# Mutating a nanobody against a Nocardia Nif11 domain-containing protein

The target is a Nif11 domain-containing protein from Nocardia, possibly just one domain of it.

Target sequence: MNKMDEILVKIANADDPEVRFELGRQALGWNMDPIVVQKAGQFTDEEMTALIEAAESERREREYGKALREWAEKARREGGYYPKERG

Starting nanobody, numbered sequentially along the chain: QVQLQESGGGLVQPGGSLRLSCAASGDSFDDSIVGWYRQAPGHQRELVAVKISEGLSIYTESVKGRFTISRDNARKMVYLQMNSLKPEDTAVYYCNAKVGIFTGGRSYREDYWGQGTQVTVSS

Co-folded model of the target and the binder:
Amino acid sequence: MNKMDEILVKIANADDPEVRFELGRQALGWNMDPIVVQKAGQFTDEEMTALIEAAESERREREYGKALREWAEKARREGGYYPKERG
Amino acid sequence: QVQLQESGGGLVQPGGSLRLSCAASGDSFDDSIVGWYRQAPGHQRELVAVKISEGLSIYTESVKGRFTISRDNARKMVYLQMNSLKPEDTAVYYCNAKVGIFTGGRSYREDYWGQGTQVTVSS
């Protein structure tokens, strides 16, 4: 069973609303179709709105963190010096 | 409430086919998530198939390509078509429906189970 199928089954079988919400957020973070996630979790439209916002916020934080790590590694490797490139 | 009644189990030779039926009664069936589970003696109940939506059904690996879950909302029926049956498929098969309930600002679920139908695959 692949990773996408596994999380959908977990969502479908989670009785605790908070666990189901967290699994839904994770599935959306993997770019799963929101309609599929909504049906698997039987989420209301209000819950889906909150899920989409939570997944988007997490994605933004990850991308920011990735950019910081990439900058920090480049800075450490080059001692803070960045060769000037044009074009 | 939802009540579920399975039928169609029986004895079949390896390589054979069976179609299980599950008749639902009560309200809220159309919005439910339906599935089939099975339990062999000495084993825990395991997922066989779950139907998430019209275009999405999920199967346990050992039955992929051999079993098909379907539903008919007009008739309140769930089916499991079982082809290329193996001795390892021998078990009691249970129909399941999960109905979402929204109350007090929270989503909850109710699980409904049928009584089970025996499938025996033996040469």

Every structure and binding effect described here is a computed prediction, not a measurement.

## The CDR3 loop and position 56 in CDR2

The first variant changes the nanobody from G to S at position 100 and from S to T at position 107. G100 makes a backbone hydrogen bond to target Q42, while S107 bonds to target R20 and E47. The predicted effect is neutral, so the starting design remains the parent sequence, the best so far on which each variant is built. T107 keeps both bonds and S100 bonds to and rests against Q42, but a few contacts elsewhere disappear, possibly offsetting any gain.

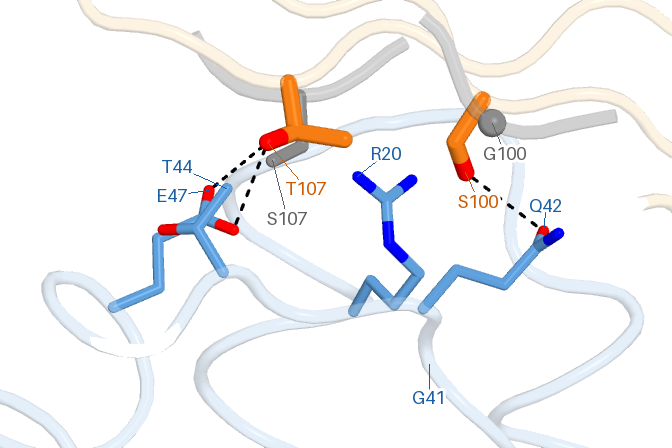
G to S at position 100 and S to T at position 107, with old side chains gray, new ones orange, and target residues including R20, Q42 and E47 blue. The close-ups each come from a single predicted structure, whose polar contacts are dashed; the text counts only contacts that most of the models share.

Next is L to M at position 56, where the leucine only grazes target L8 and V36. This makes essentially no predicted difference, and the parent sequence stays. Methionine settles against V36, apparently an even trade between two hydrophobic side chains.

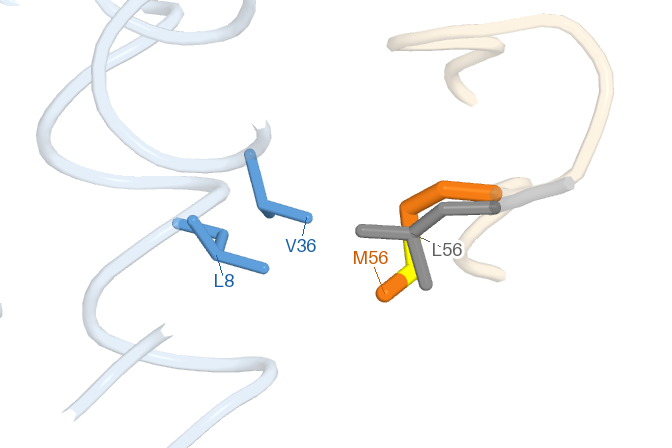
L to M at position 56, beside target L8 and V36.

Nanobody F102 lies against target T44. With F to H at position 102, the predicted effect is positive, and H102 enters the parent sequence. Histidine still touches T44, while nanobody S107 gains a backbone bond to target E47 and nanobody K98 loses its bond to target N13. A smaller, more polar ring may better suit the surface around a threonine and a glutamate.

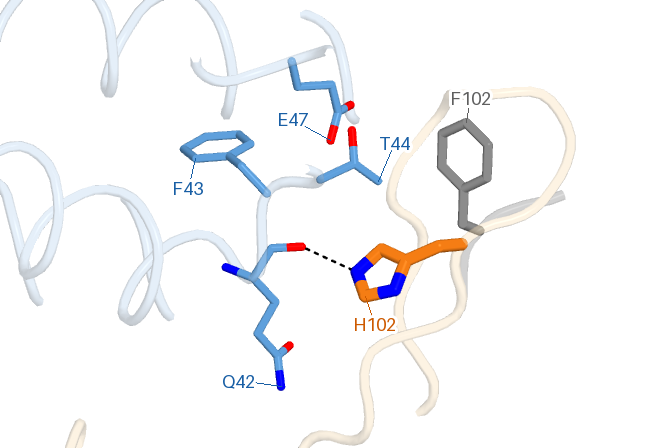
F to H at position 102, with target Q42, F43, T44 and E47.

The following variant combines K to R at position 98 with D to A at position 111. K98 contacts target A12 and N13 and bonds through its backbone to Q42, while D111 sits near the similarly charged target D15. The pair has a positive predicted effect, and both mutations carry forward. R98 hydrogen-bonds to N13, and A111 makes no lasting contact. The added bond, relief of charge repulsion, or both could be responsible.

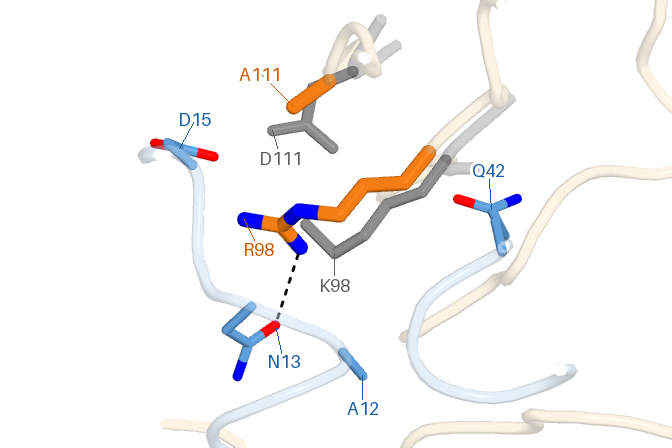
K to R at position 98 and D to A at position 111, with target A12, N13, D15 and Q42.

Now take R to I at position 98, replacing the arginine that touches and bonds to target N13. The predicted effect is negative, so arginine stays. Isoleucine preserves the backbone bond to target Q42 but loses both N13 interactions, suggesting that this site rewards a long side chain with a polar tip.

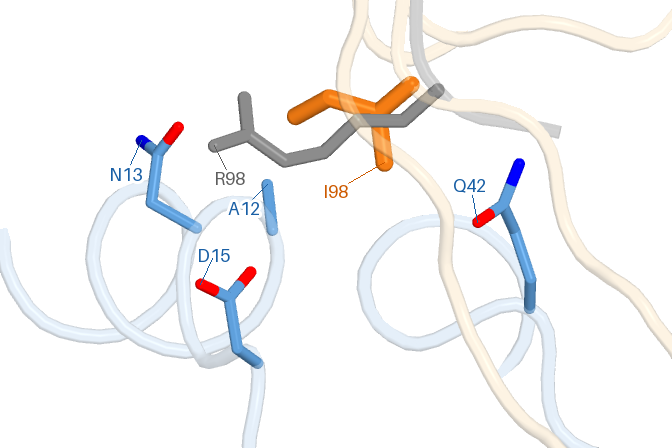
R to I at position 98, with target A12, N13, D15 and Q42.

V to L at position 99 comes together with S to R at position 107. V99 only brushes target Q42, whereas S107 bonds to target R20 and E47. Their joint predicted effect is negative, and neither is kept. L99 remains peripheral. R107 reaches the Q42 backbone but gives up the E47 hydrogen bonds, and nanobody H102 leaves target T44. Bulk at 107 is a plausible cause, though the pairing prevents firm blame.

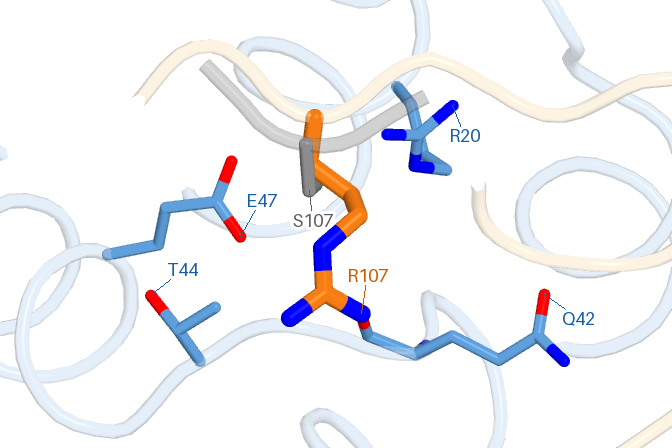
S to R at position 107, among target R20, Q42, T44 and E47.

## The CDR1 and CDR2 edges

In CDR1, S to H at position 32 replaces a serine in marginal contact with target Q42. The predicted effect comes out negative, and serine is retained. Histidine finds no steady partner on the target, and the contacts do not explain the decline.

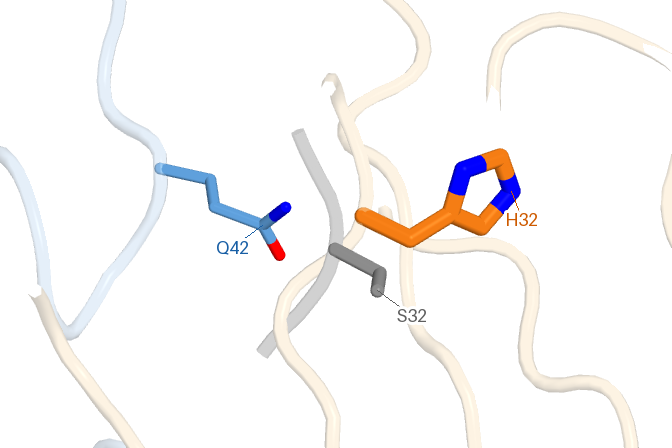
S to H at position 32, near target Q42.

In the current parent sequence, nanobody L56 rests on target V36. Changing L to I at position 56 gives a positive predicted effect, and isoleucine is adopted. It still touches V36, and the gains appear in CDR3: H102 bonds to the target Q42 backbone, the G105 backbone bonds to target T44, and R109 contacts target D15. Unlike leucine or methionine, isoleucine branches next to the backbone, which might seat the whole nanobody a little differently.

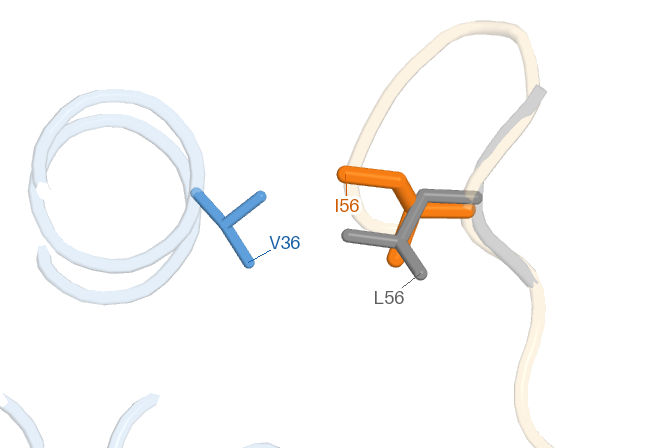
L to I at position 56, beside target V36.

## CDR3 along target R20 and Q42 to E47

This variant pairs G to Y at position 100 with G to A at position 105. G100 now only skims target Q42, and G105 has its backbone bond to target T44. The predicted effect is strongly negative, so both glycines stay. Y100 bonds to target R20 and leans on R20 and Q42, but A105 has no stable contact, and nanobody I58 and E61 lose target M1. The added bulk may shift the binding pose, with either mutation potentially responsible.

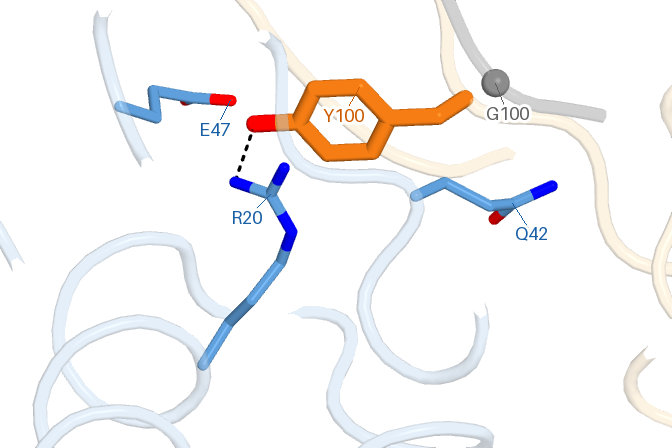
G to Y at position 100, with target R20, Q42 and E47.

Nanobody S107 now bonds to target R20 and E47 through both its backbone and its side chain. For S to H at position 107, the predicted effect is large and negative, and the mutation is dropped. The ring touches and bonds to both partners, but the backbone bonds vanish, as does the bond from nanobody G105 to target T44. Together with the threonine and arginine variants, this suggests that a small residue lets the loop sit close.

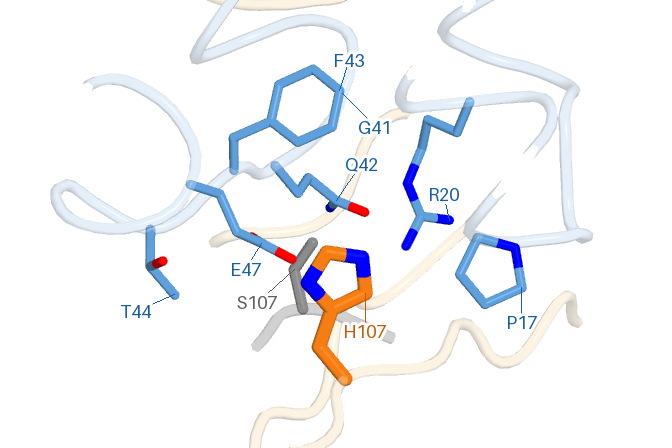
S to H at position 107, among target residues including P17, R20, Q42 and E47.

G to H at position 105 alters the glycine whose backbone bonds to target T44. Here the predicted effect is negative, leaving the parent sequence unchanged. Histidine loses that bond and scarcely reaches target E47, while nanobody H102 and R109 lose bonds to the backbone of target Q42 and G41, respectively. Glycine may permit a loop shape that other residues adopt less readily.

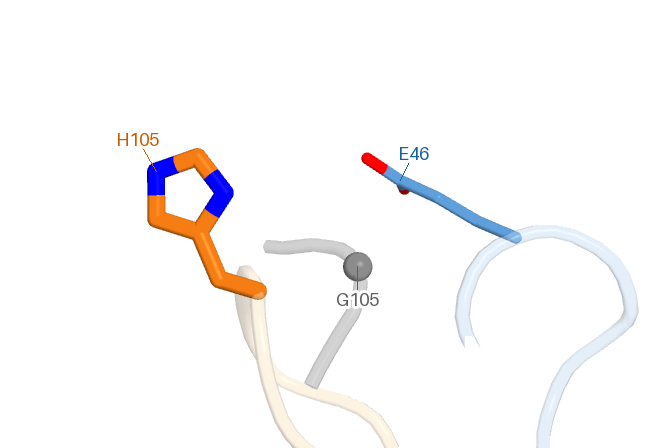
G to H at position 105 near target E46, with the earlier nanobody overlaid on the new pose.

## The CDR2 hydrophobic patch and the CDR3 hydrogen bonds

Nanobody I58 lies across target M1, D5, L8 and V9. Mutating I to N at position 58 has a strongly negative predicted effect, and isoleucine stays. Asparagine retains only D5 and V9, and several CDR3 contacts go too. A polar amide is probably a poor cover for this largely hydrophobic patch, even though its size is similar.

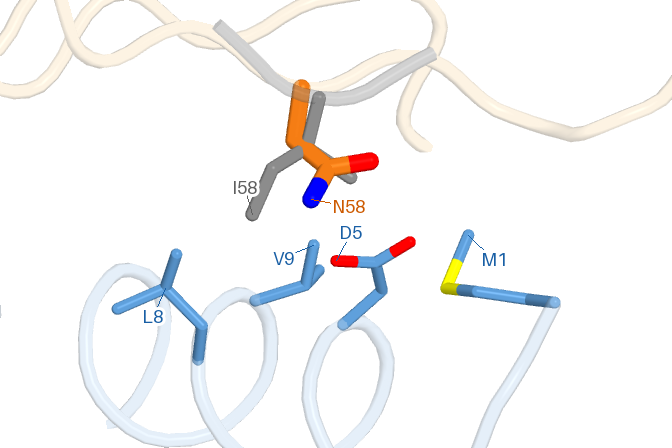
I to N at position 58, with target M1, D5, L8 and V9.

Another variant carries H to Q at position 102 and R to D at position 109. H102 touches target T44 and bonds to the Q42 backbone. R109, despite lying near the positive target R20, bonds to Q42 and to the backbone of target I11, A12, A14, A40 and G41. The predicted effect is sharply negative, and both mutations are discarded. No reliable pose emerges, so there are no new contacts to read. Aspartate's side chain cannot donate hydrogen bonds to backbone carbonyls, making it the likelier cause, although this variant does not isolate it.

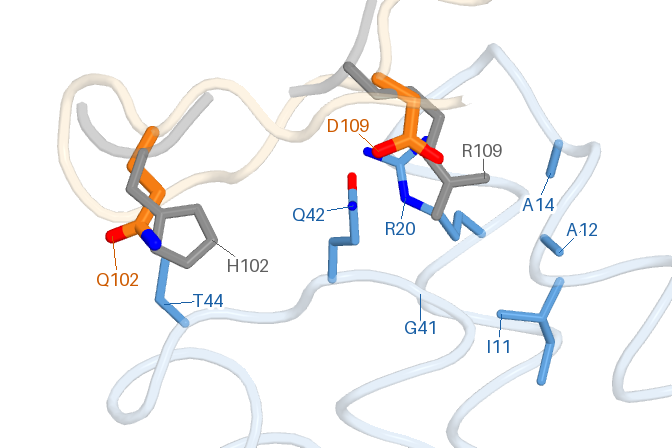
H to Q at position 102 and R to D at position 109, with target residues including I11, A12, R20, Q42 and T44.

I to Y at position 58 returns to the isoleucine covering target M1, D5, L8 and V9. The predicted effect is negative, and the parent sequence holds. Tyrosine keeps all but M1, yet nanobody L47 loses target V9, and nanobody H102 and G105 lose their hydrogen bonds. The ring seems to preserve more packing than asparagine while fitting less neatly than isoleucine.

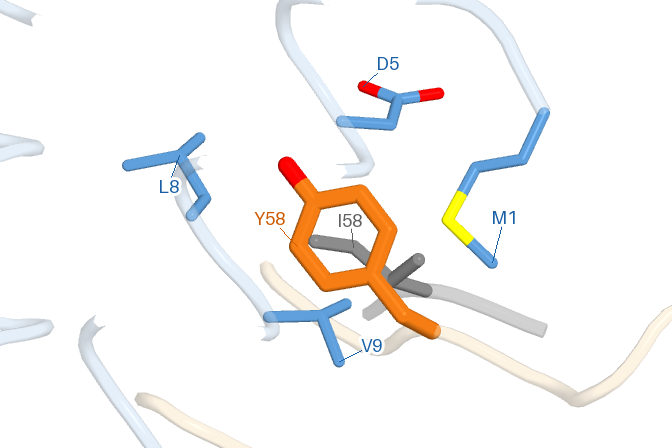
I to Y at position 58, with target M1, D5, L8 and V9.

With G to K at position 105, the residue replaced is again the glycine bonded to target T44. A negative predicted effect keeps lysine out of the parent sequence. It makes only glancing contact with target E47, forms no salt bridge, and costs the same hydrogen bonds as histidine did. Two different side chains giving such similar results point toward a backbone preference for glycine.

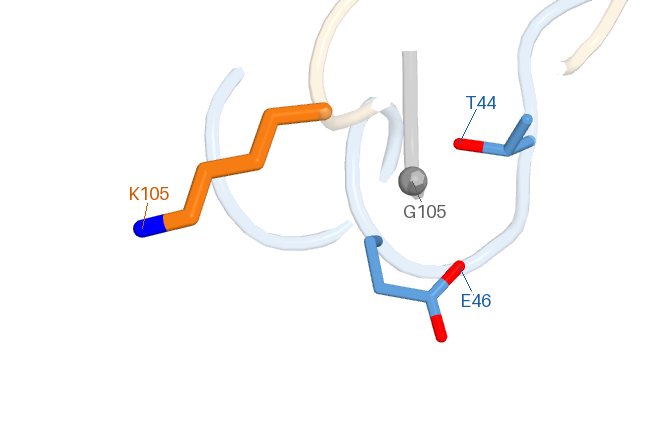
G to K at position 105, near target T44 and E46.

R to L at position 109 changes only the arginine that bonds to the target backbone around A12 and G41. The predicted effect is strongly negative, and arginine remains. Once again, the complex cannot be modelled with confidence. Leucine removes the like-charge pairing with target R20 but has no side-chain donors, so the arginine's hydrogen bonds probably far outweigh that repulsion.

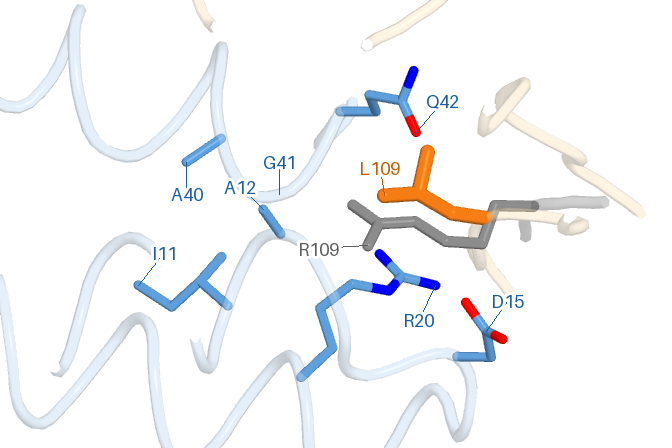
R to L at position 109, overlaid on the earlier design's pose, with target residues including I11, A12, R20, A40 and G41.

In this parent sequence, nanobody R98 forms a salt bridge with target D15 alongside its bonds to target N13 and Q42. For R to H at position 98, the predicted effect is negative by a wide margin, and the mutation is not kept. Histidine hydrogen-bonds to N13 and D15, but the salt bridge and the backbone bond to Q42 are gone. Shorter and mostly uncharged, it probably lacks the reach and charge that isoleucine also lacks.

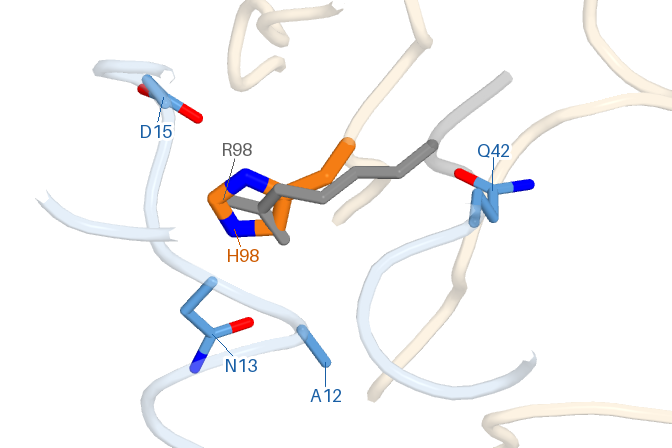
R to H at position 98, with target A12, N13, D15 and Q42.

G to S at position 100 now appears alone, replacing a glycine that hardly touches target Q42. Its predicted effect is negative, so glycine stays. Serine contacts Q42 and bonds to its backbone, but nanobody H102, G105 and S107 each lose a hydrogen bond. This mutation was part of a neutral pair earlier. The absence of T107 may matter, or the loop may now have more bonds to disturb.

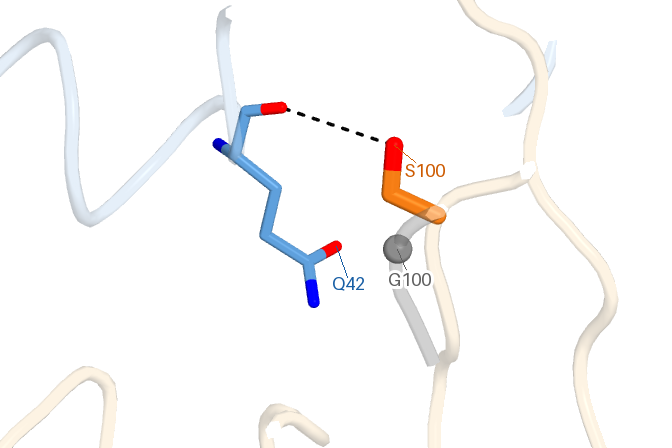
G to S at position 100, beside target Q42.

## The interface as a whole

The best design overall carries L to I at position 56, K to R at position 98, F to H at position 102 and D to A at position 111. Relative to the start, the combined predicted effect is strongly positive, with moderate confidence in the modelled interface.

Final sequence: QVQLQESGGGLVQPGGSLRLSCAASGDSFDDSIVGWYRQAPGHQRELVAVKISEGISIYTESVKGRFTISRDNARKMVYLQMNSLKPEDTAVYYCNARVGIHTGGRSYREAYWGQGTQVTVSS

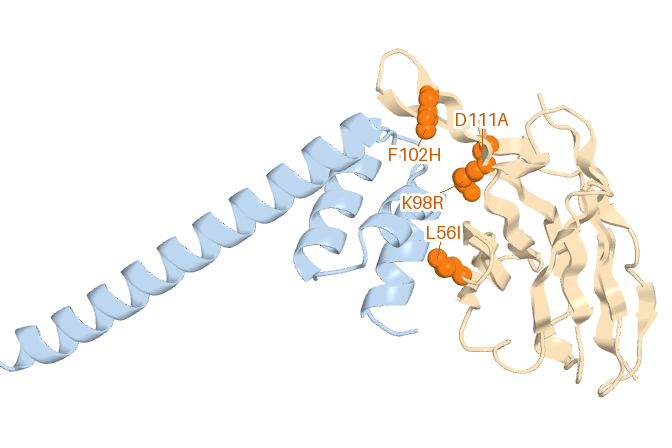
The whole final complex, with the target pale blue, the nanobody pale orange, and side chains that differ from the start as orange spheres.

The predictions favor a binder anchored by two CDR3 arginines. R109 donates hydrogen bonds to two stretches of target backbone, and R98 reaches target N13 and D15. Further along the loop, they favor a small hydroxyl residue at 107 against target R20 and E47, and histidine over phenylalanine at 102 against target Q42 and T44. Alanine at 111 avoids an acid beside target D15, though its contribution is never tested alone.

In CDR2, the predictions favor branched hydrophobic side chains: isoleucine at 58 on target M1, L8 and V9, and isoleucine at 56 on target V36.

They disfavor replacing either arginine, putting a polar amide or a large ring at 58, adding much bulk at 107, and filling in the glycines at 100 and 105. Several such mutations make new local contacts while existing hydrogen bonds disappear elsewhere, so against this target an added contact is best judged by what the rest of CDR3 gives up for it.